Changing a minibinder against a bacterial macro domain-containing protein

The target is a bacterial macro domain-containing protein: MAVEVRKHLPLFLTDSDMVVIPVHVTNQRKSWDRYPINEAKLEYPLAYCHYRRLQDANLTEAGEPVLSIGIESKVICWLPLARDVRRHYKMHWLIRGLRRMNELGLHKKYSIAFPAIGVYEEDKIDPVIVYKSVKKYLGNGAFPVEFFIDF

The starting minibinder is: MKKEARKLFKEEYIEEAIRFAEEKGLMKDVSEEEARRFLRKYAKAVENLEEIKGPGSPFIRTLREDASNPEYILQLLKHYVERKKRRRRRRRR

Co-folded model of the target and the binder:
């Protein structure tokens, strides 16, 4: 199956079974202000609450995917890329997260919508490297991977 | 033992949540049959995640703990109904 690029399309209108949302390990006041976290809170409030409780219980870890149920059969894959809101997302946590998603076989069970990462210049993450990494770890699955850019 | 401990949404909790939903007027928009069908789909989704991550996973344990709470089941139904209403009332007009 292929990794298909989506330009100028809203992430949260995807028909993919799984939506990946970059997050932080710890819960802090502004941790939910970043796109797409802010919209995920509104679209999937129970999945948001589920992740929050794991954060508060210190059960989250950078680079380790957390799976929640959004609504019906939509799965939310929370991907912690930084320890807290004051830190930038890290490429090595992204790579670890992608490897873990591959090891868990998520790409063999779900179609996946992967968000634009590198939108925030301060993170210094190259979107081309993100694309190549997504293709490497998720591109050989049984279902399409939608790779969202911009926006 | 393991099979019984992994059962999601005991019938008594579903019945209590549906009674609460009726009191709050949620059942005007969804039949009991539709509500139960939704809850079965949700339970299956959790079981699929448990197969992926294992029964000892902290986030699976949290989801199963929620399912033992009729108030959580009511919140699921409320969210389902509200999402259904939004789809009917799309902002095209």
């Amino acid at each position: 199956m292929a990794v298909e690029v989506r330009k100028h399309l809203p992430l949260f209108l995807t028909d993919s079974d799984m939506v990946v949302i970059p997050v932080h390990v710890t819960n802090q006041r502004k941790s939910w202000d970043r796109y797409p976290i802010n919209e995920a809170k509104l679209e999937y409030p129970l999945a948001y609450c589920h992740y929050r409780r794991l954060q508060d219980a210190n059960l989250t870890e950078a680079g380790e995917p957390v799976l929640s149920i959004g609504i019906e059969s939509k799965v939310i894959c929370w991907l912690p890329l930084a320890r807290d809101v004051r830190r930038h997302y890290k490429m090595h946590w992204l790579i670890r997260g992608l490897r873990r998603m591959n090891e868990l076989g998520l790409h063999k069970k779900y179609s996946i919508a992967f968000p634009a990462i590198g939108v925030y210049e301060e993170d210094k993450i190259d979107p081309v490297i993100v694309y190549k990494s997504v293709k490497k770890y998720l591109g050989n699955g049984a279902f399409p991977v939608e790779f969202f850019i911009d926006f | 033992m393991k099979k019984e401990a992994r059962k999601l949404f005991k019938e008594e909790y579903i019945e209590e949540a549906i009674r609460f939903a009726e009191e709050k007027g949620l059942m005007k928009d969804v039949s009991e049959e539709e509500a139960r069908r939704f809850l079965r789909k949700y339970a299956k989704a959790v079981e699929n995640l448990e197969e992926i991550k294992g029964p000892g996973s902290p986030f699976i344990r949290t989801l199963r703990e929620d399912a033992s709470n009729p108030e959580y089941i009511l919140q699921l139904l409320k969210h389902y109904v509200e999402r259904k209403k939004r789809r009917r009332r799309r902002r095209r007009r």

All structures and binding outcomes here are computed, not measured.

Binder residues Tyr42, Pro58 and Leu76 rest against the target's Ile69, Leu59 and Leu46, respectively. Do Y42K, P58E and L76Q together improve predicted binding? No, they cause a large regression, and the starting design remains the current lead. No reliable binding arrangement emerges, perhaps because polar side chains now face greasy surfaces.

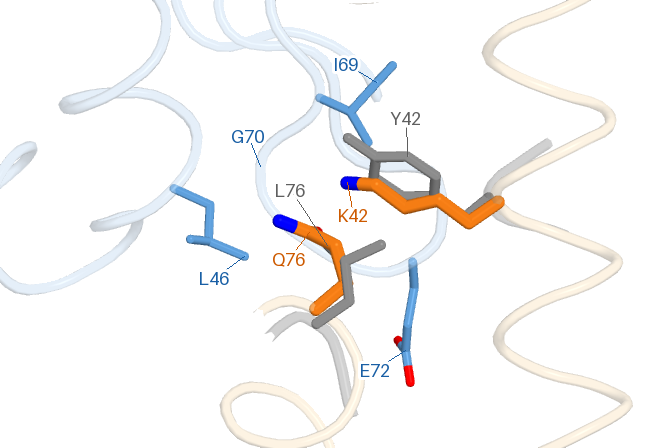
Y42K and L76Q near target Ile69 and Leu46, with old side chains gray, new ones orange and target residues blue. These views use one predicted model apiece and draw its polar contacts as dashes; the discussion ignores those that don't recur across predictions.

The binder's Ala45 touches target Ile69, its Lys53 forms a salt bridge with target Glu64, and its Phe59 lies against target His50, Leu54, Val66 and Leu67. Does combining A45L, K53L and F59L gain or lose affinity? It loses much predicted affinity. The binder's placement becomes uncertain; crowding at position 45 or the missing charge could contribute.

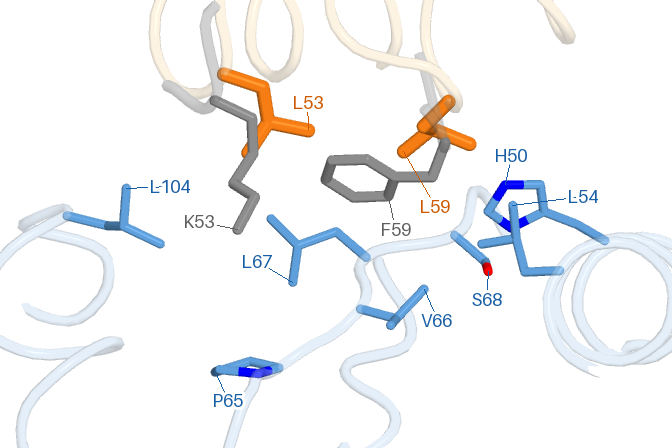
F59L and K53L near target His50, Leu54 and Leu67.

In the binder, Ala45 meets target Ile69, Val46 grazes it, and Arg83 pairs with target Glu43. Are A45V, V46P and R83H favourable or unfavourable? Strongly unfavourable, by prediction. No dependable complex results. Proline may disrupt the second helix, and histidine is a poor substitute in a salt bridge.

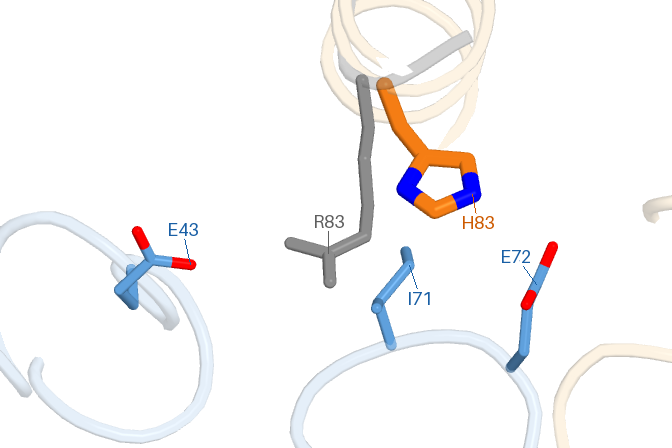
R83H near target Glu43, Ile71 and Glu72.

The binder's Ile52 nestles among target Leu104, Leu106, Lys109 and Tyr110, while its Leu63 touches target His50 and its Gln75 skims target Leu46. Are I52V, L63M and Q75Y harmful or helpful? Harmful, apparently: computed binding declines. The new contacts are too uncertain to show which change matters.

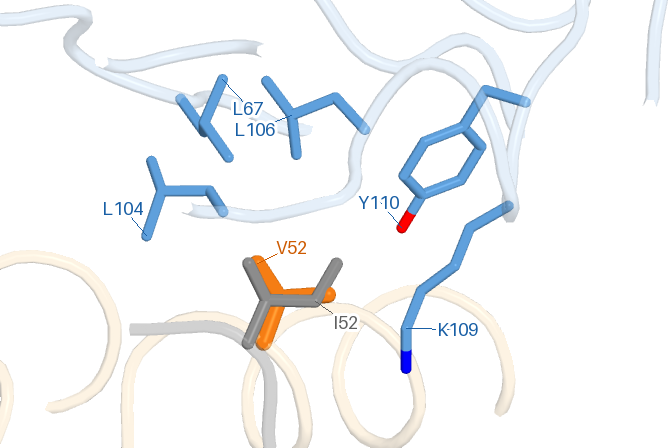
I52V near target Leu104, Leu106, Lys109 and Tyr110.

On the binder's third helix, Pro58 touches target Leu59, while Phe59 and Leu63 meet target His50. True or false: P58F, F59M and L63S together loosen binding? True, the variant is predicted to bind less tightly. It finds no convincing position, possibly because less nonpolar surface covers target His50.

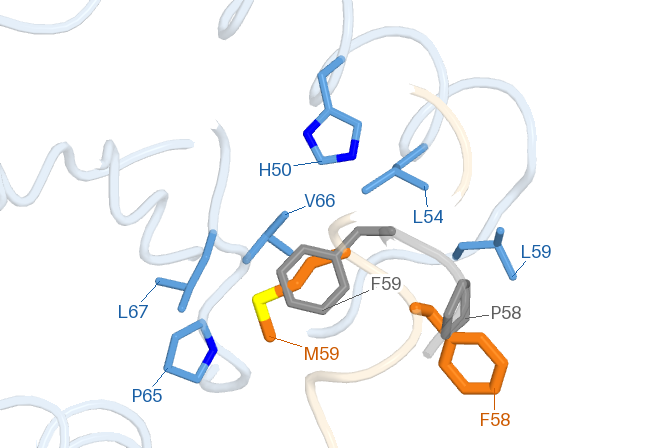
F59M and P58F near target His50, Leu54 and Leu59.

Y42I alone replaces the binder's ring beside target Ile69. Is this variant at least as good as the current lead? No, it is predicted to fall far short. The binder cannot be placed reliably. Since isoleucine is also hydrophobic, tyrosine's shape, reach or hydroxyl probably matters.

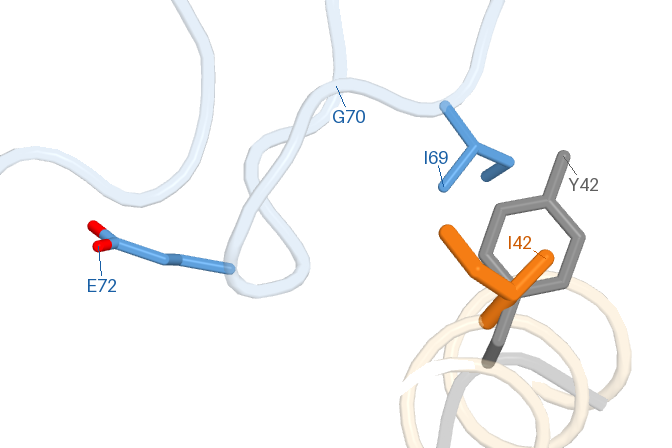
Y42I near target Ile69, Gly70 and Glu72.

Binder Ile52 occupies the patch formed by target Leu104, Leu106, Lys109 and Tyr110. Does I52K improve binding? No, modelled binding is much worse. No clear interface remains, plausibly because lysine brings a charge among leucines and close to another lysine.

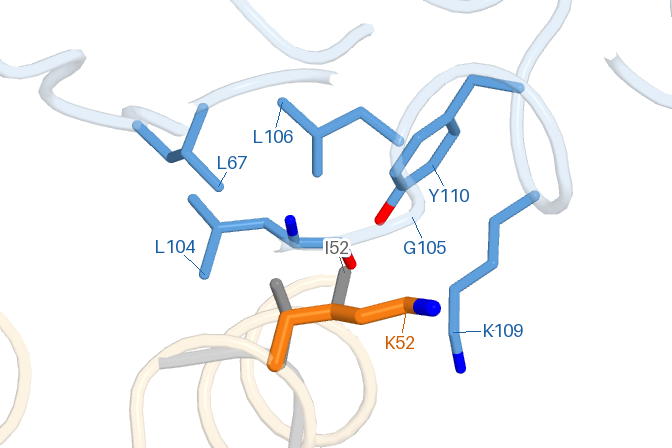
I52K near target Leu104, Leu106, Lys109 and Tyr110.

Binder Leu49, on the second helix, fits against target Leu67, Ile69 and Val75. Does L49W gain or lose affinity? Predicted affinity drops sharply. The complex is poorly defined; tryptophan may be too bulky to sit against these target strands.

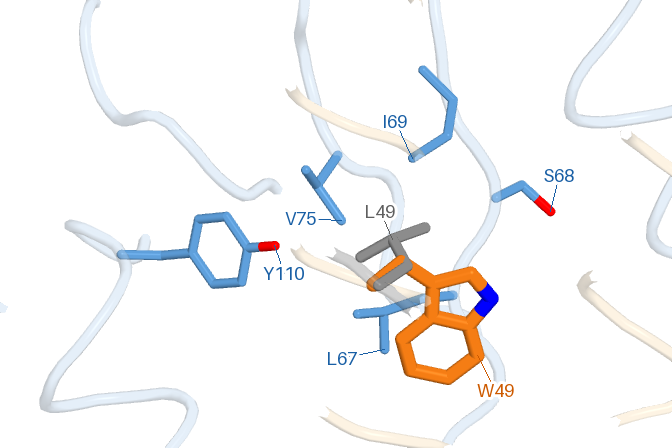
L49W near target Leu67, Ile69 and Val75.

Binder Leu76, on the fourth helix, leans on target Leu46. Is L76P favourable or unfavourable? It is computed to be highly unfavourable. No trustworthy arrangement appears. Proline has less reach than leucine and lacks a backbone hydrogen-bond donor, so both packing and helix may suffer.

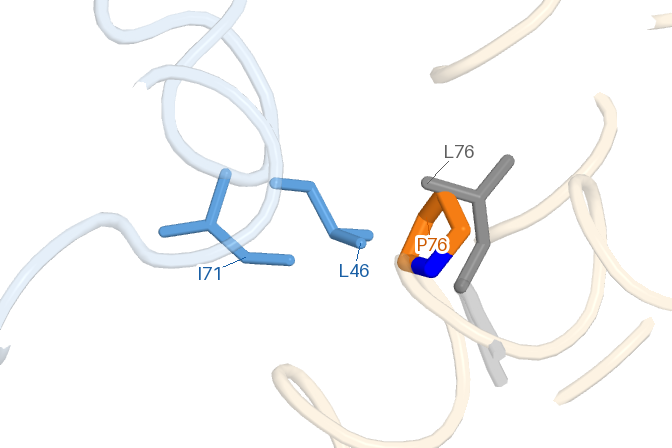
L76P near target Leu46 and Ile71.

Binder Leu63 sits against target His50. Is L63Y harmful or helpful? Helpful, apparently: predicted binding improves, and this variant becomes the current lead. Tyr63 contacts target His50, Ser68 and Ile69, forming hydrogen bonds to His50 and the Ile69 backbone. Its ring and hydroxyl seem to suit a site offering both packing and polar partners. Among other shifts, binder Arg86 gains a salt bridge to target Glu43, while binder Phe59 stops packing against target His50.

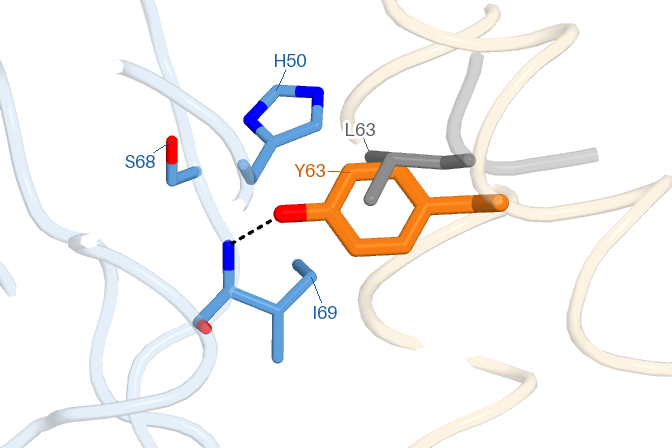
L63Y near target His50, Ser68 and Ile69.

The binder's Tyr42, Ala45 and Tyr63 all touch target Ile69. True or false: a variant with Y42F, A45V and Y63K binds less tightly than the current lead? True, and by a wide predicted margin. Its placement is unresolved. Losing the Tyr63 interactions is a plausible cause, though this step does not isolate it.

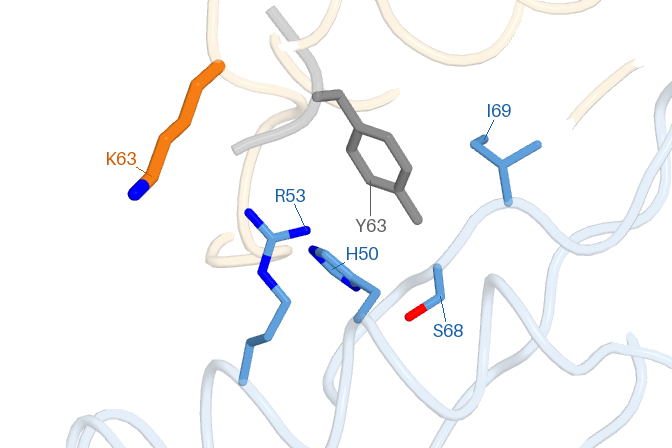
Y63K near target His50, Arg53, Ser68 and Ile69.

L76A shortens the binder side chain resting on target Leu46. Does this variant at least match the current lead? No, its computed binding is far weaker. Ala76 hardly reaches Leu46, and binder Arg83 loses its packing against target Tyr44. Alanine suits helices, so this result suggests that leucine's bulk itself matters.

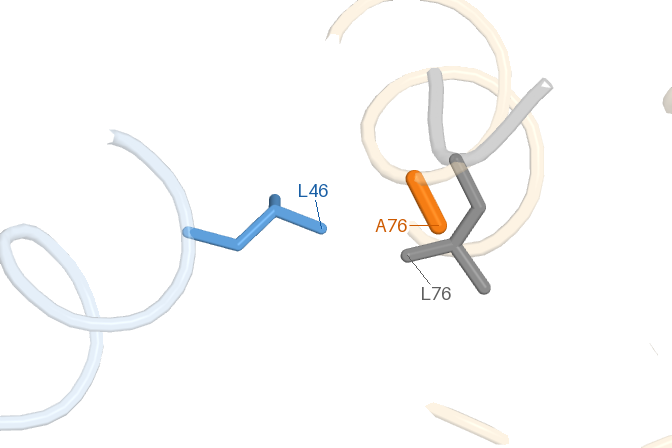
L76A near target Leu46.

Binder Asp66 forms a salt bridge with target Arg53, as binder Arg83 and Arg86 do with target Glu43. Do D66N, R83L and R86K improve binding? No, a large regression is predicted. Lys86 keeps its bridge, but Asn66 only brushes Arg53. Leu83 still touches target Ile71, yet loses the bridge and the hydrogen bonds to target Glu43 and Tyr44. These combined polar losses probably explain the decline.

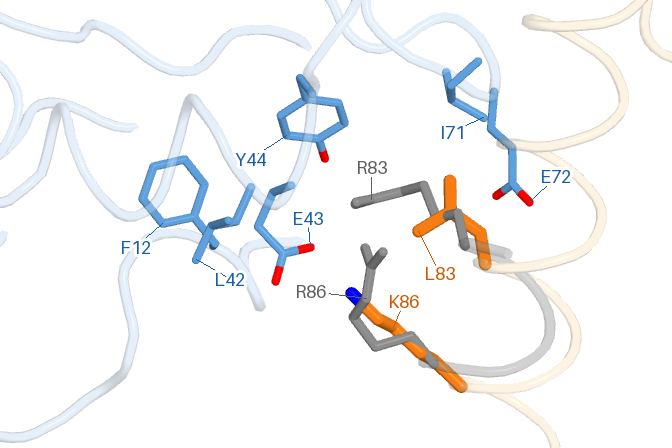
R83L and R86K near target Glu43, Tyr44 and Ile71.

Binder Phe59 touches target Leu54 and Val66 and hydrogen-bonds through its backbone to target His50; binder Tyr72 and Gln75 graze target Leu46. Does combining F59S, Y72F and Q75D gain or lose affinity? It gains greatly in predicted affinity and becomes the current lead, retaining L63Y. Ser59 keeps only the backbone bond, Phe72 makes no lasting contact, and Asp75 remains marginal. Binder Arg83 gains a salt bridge to target Glu72, which loses its packing with binder Phe38 and Tyr80. These contacts do not readily explain so large a gain, and no single change can take the credit.

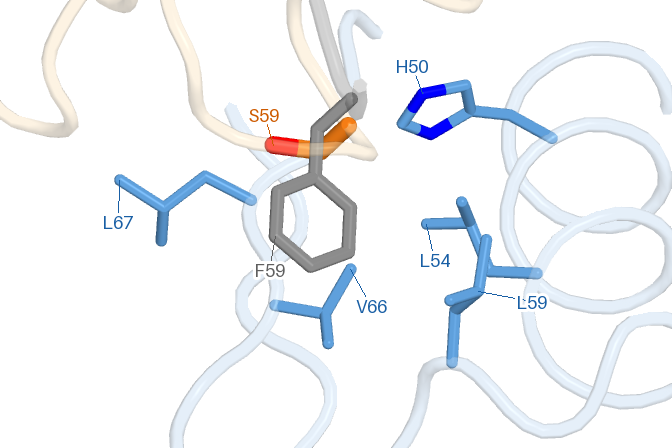
F59S near target His50, Leu54 and Val66.

Binder Tyr42 touches target Ile69, binder Leu49 covers target Leu67, Ser68, Ile69 and Val75, and binder Glu65 has no consistent target partner. Are Y42F, L49D and E65R favourable or unfavourable? Very unfavourable, in the prediction. No credible complex forms, possibly because burying aspartate against a hydrophobic surface is costly.

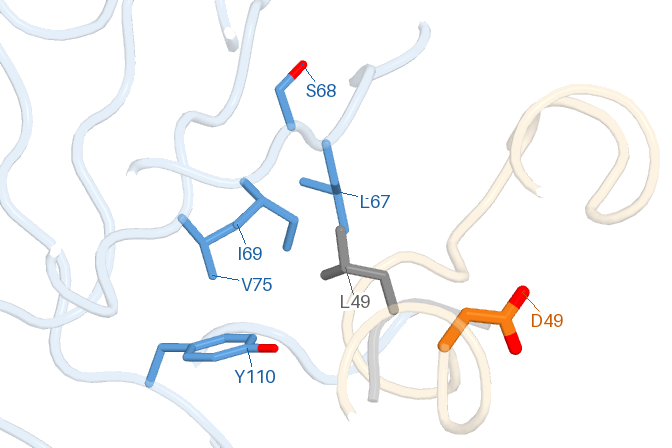
L49D near target Leu67, Ile69 and Val75.

Binder Lys41 lies on the second helix without persistently touching the target. Is K41E harmful or helpful? Neither, apparently: predicted binding is about the same, and the change is not kept. Glu41 also stays clear of the target, which likely explains why reversing the charge matters little.

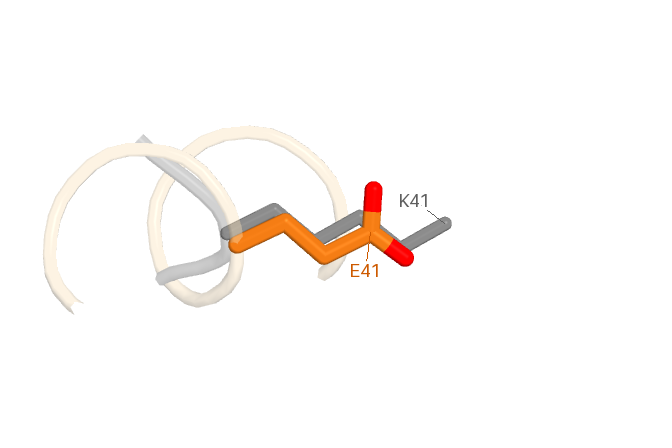
K41E, with no target residue close enough to be drawn.

The binder's Leu49 covers the patch around target Val75, its Lys53 bonds to target Glu64 and the Pro65 backbone, and its Ser59 bonds to target His50. True or false: L49M, K53E and S59Q together weaken binding? True, predicted binding is much weaker. Met49 retains target Leu67 and Ile69 but loses Ser68 and Val75, while Glu53 loses lysine's bonds and may repel target Glu64. Gln59 adds packing against target His50, Leu54 and Val66, seemingly without making up the difference.

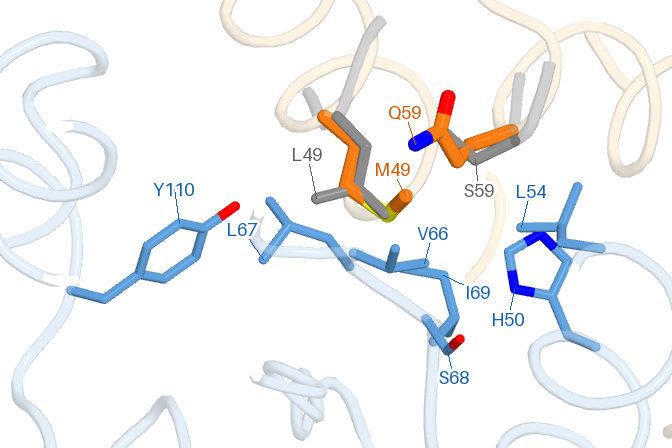
L49M and S59Q near target His50, Leu54, Leu67 and Ile69.

The best design overall carries F59S, L63Y, Y72F and Q75D, and is predicted to bind far better than the start, with a confidently modelled interface: MKKEARKLFKEEYIEEAIRFAEEKGLMKDVSEEEARRFLRKYAKAVENLEEIKGPGSPSIRTYREDASNPEFILDLLKHYVERKKRRRRRRRR

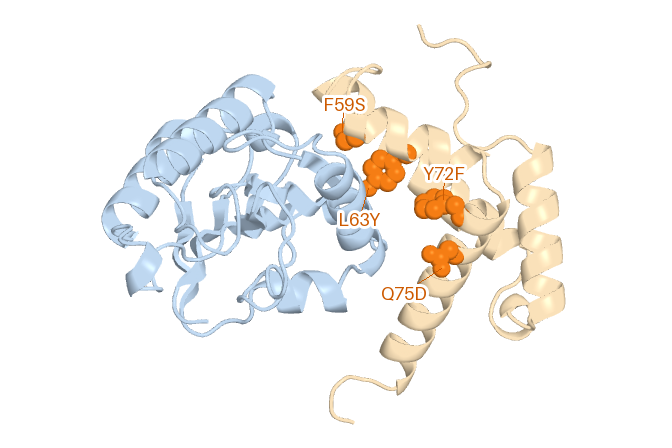
The final complex, with the target pale blue, the binder pale orange and side chains differing from the start as orange spheres.

The predictions favour a binder with closely fitted hydrophobic side chains: Tyr42 against target Ile69, Leu49 across target Leu67, Ile69 and Val75, and Ile52 beside target Leu104 and Leu106. They also favour leucine over alanine or proline at binder position 76, although its contact with target Leu46 is not evident in the final design. Near target His50, they favour tyrosine at binder position 63, which both packs and hydrogen-bonds. Binder Ser59, Phe72 and Asp75 are supported only as a group.

Around these positions, the predictions appear to favour complementary charges, though the evidence comes from combined changes: binder Lys53 with target Glu64, binder Asp66 with target Arg53, and binder Arg83, Arg86 and Arg87 with the target's Glu43 and Glu72 patch. They argue against removing those pairs, putting charge into the hydrophobic contacts, greatly enlarging binder Leu49 or introducing proline within the contacting helices.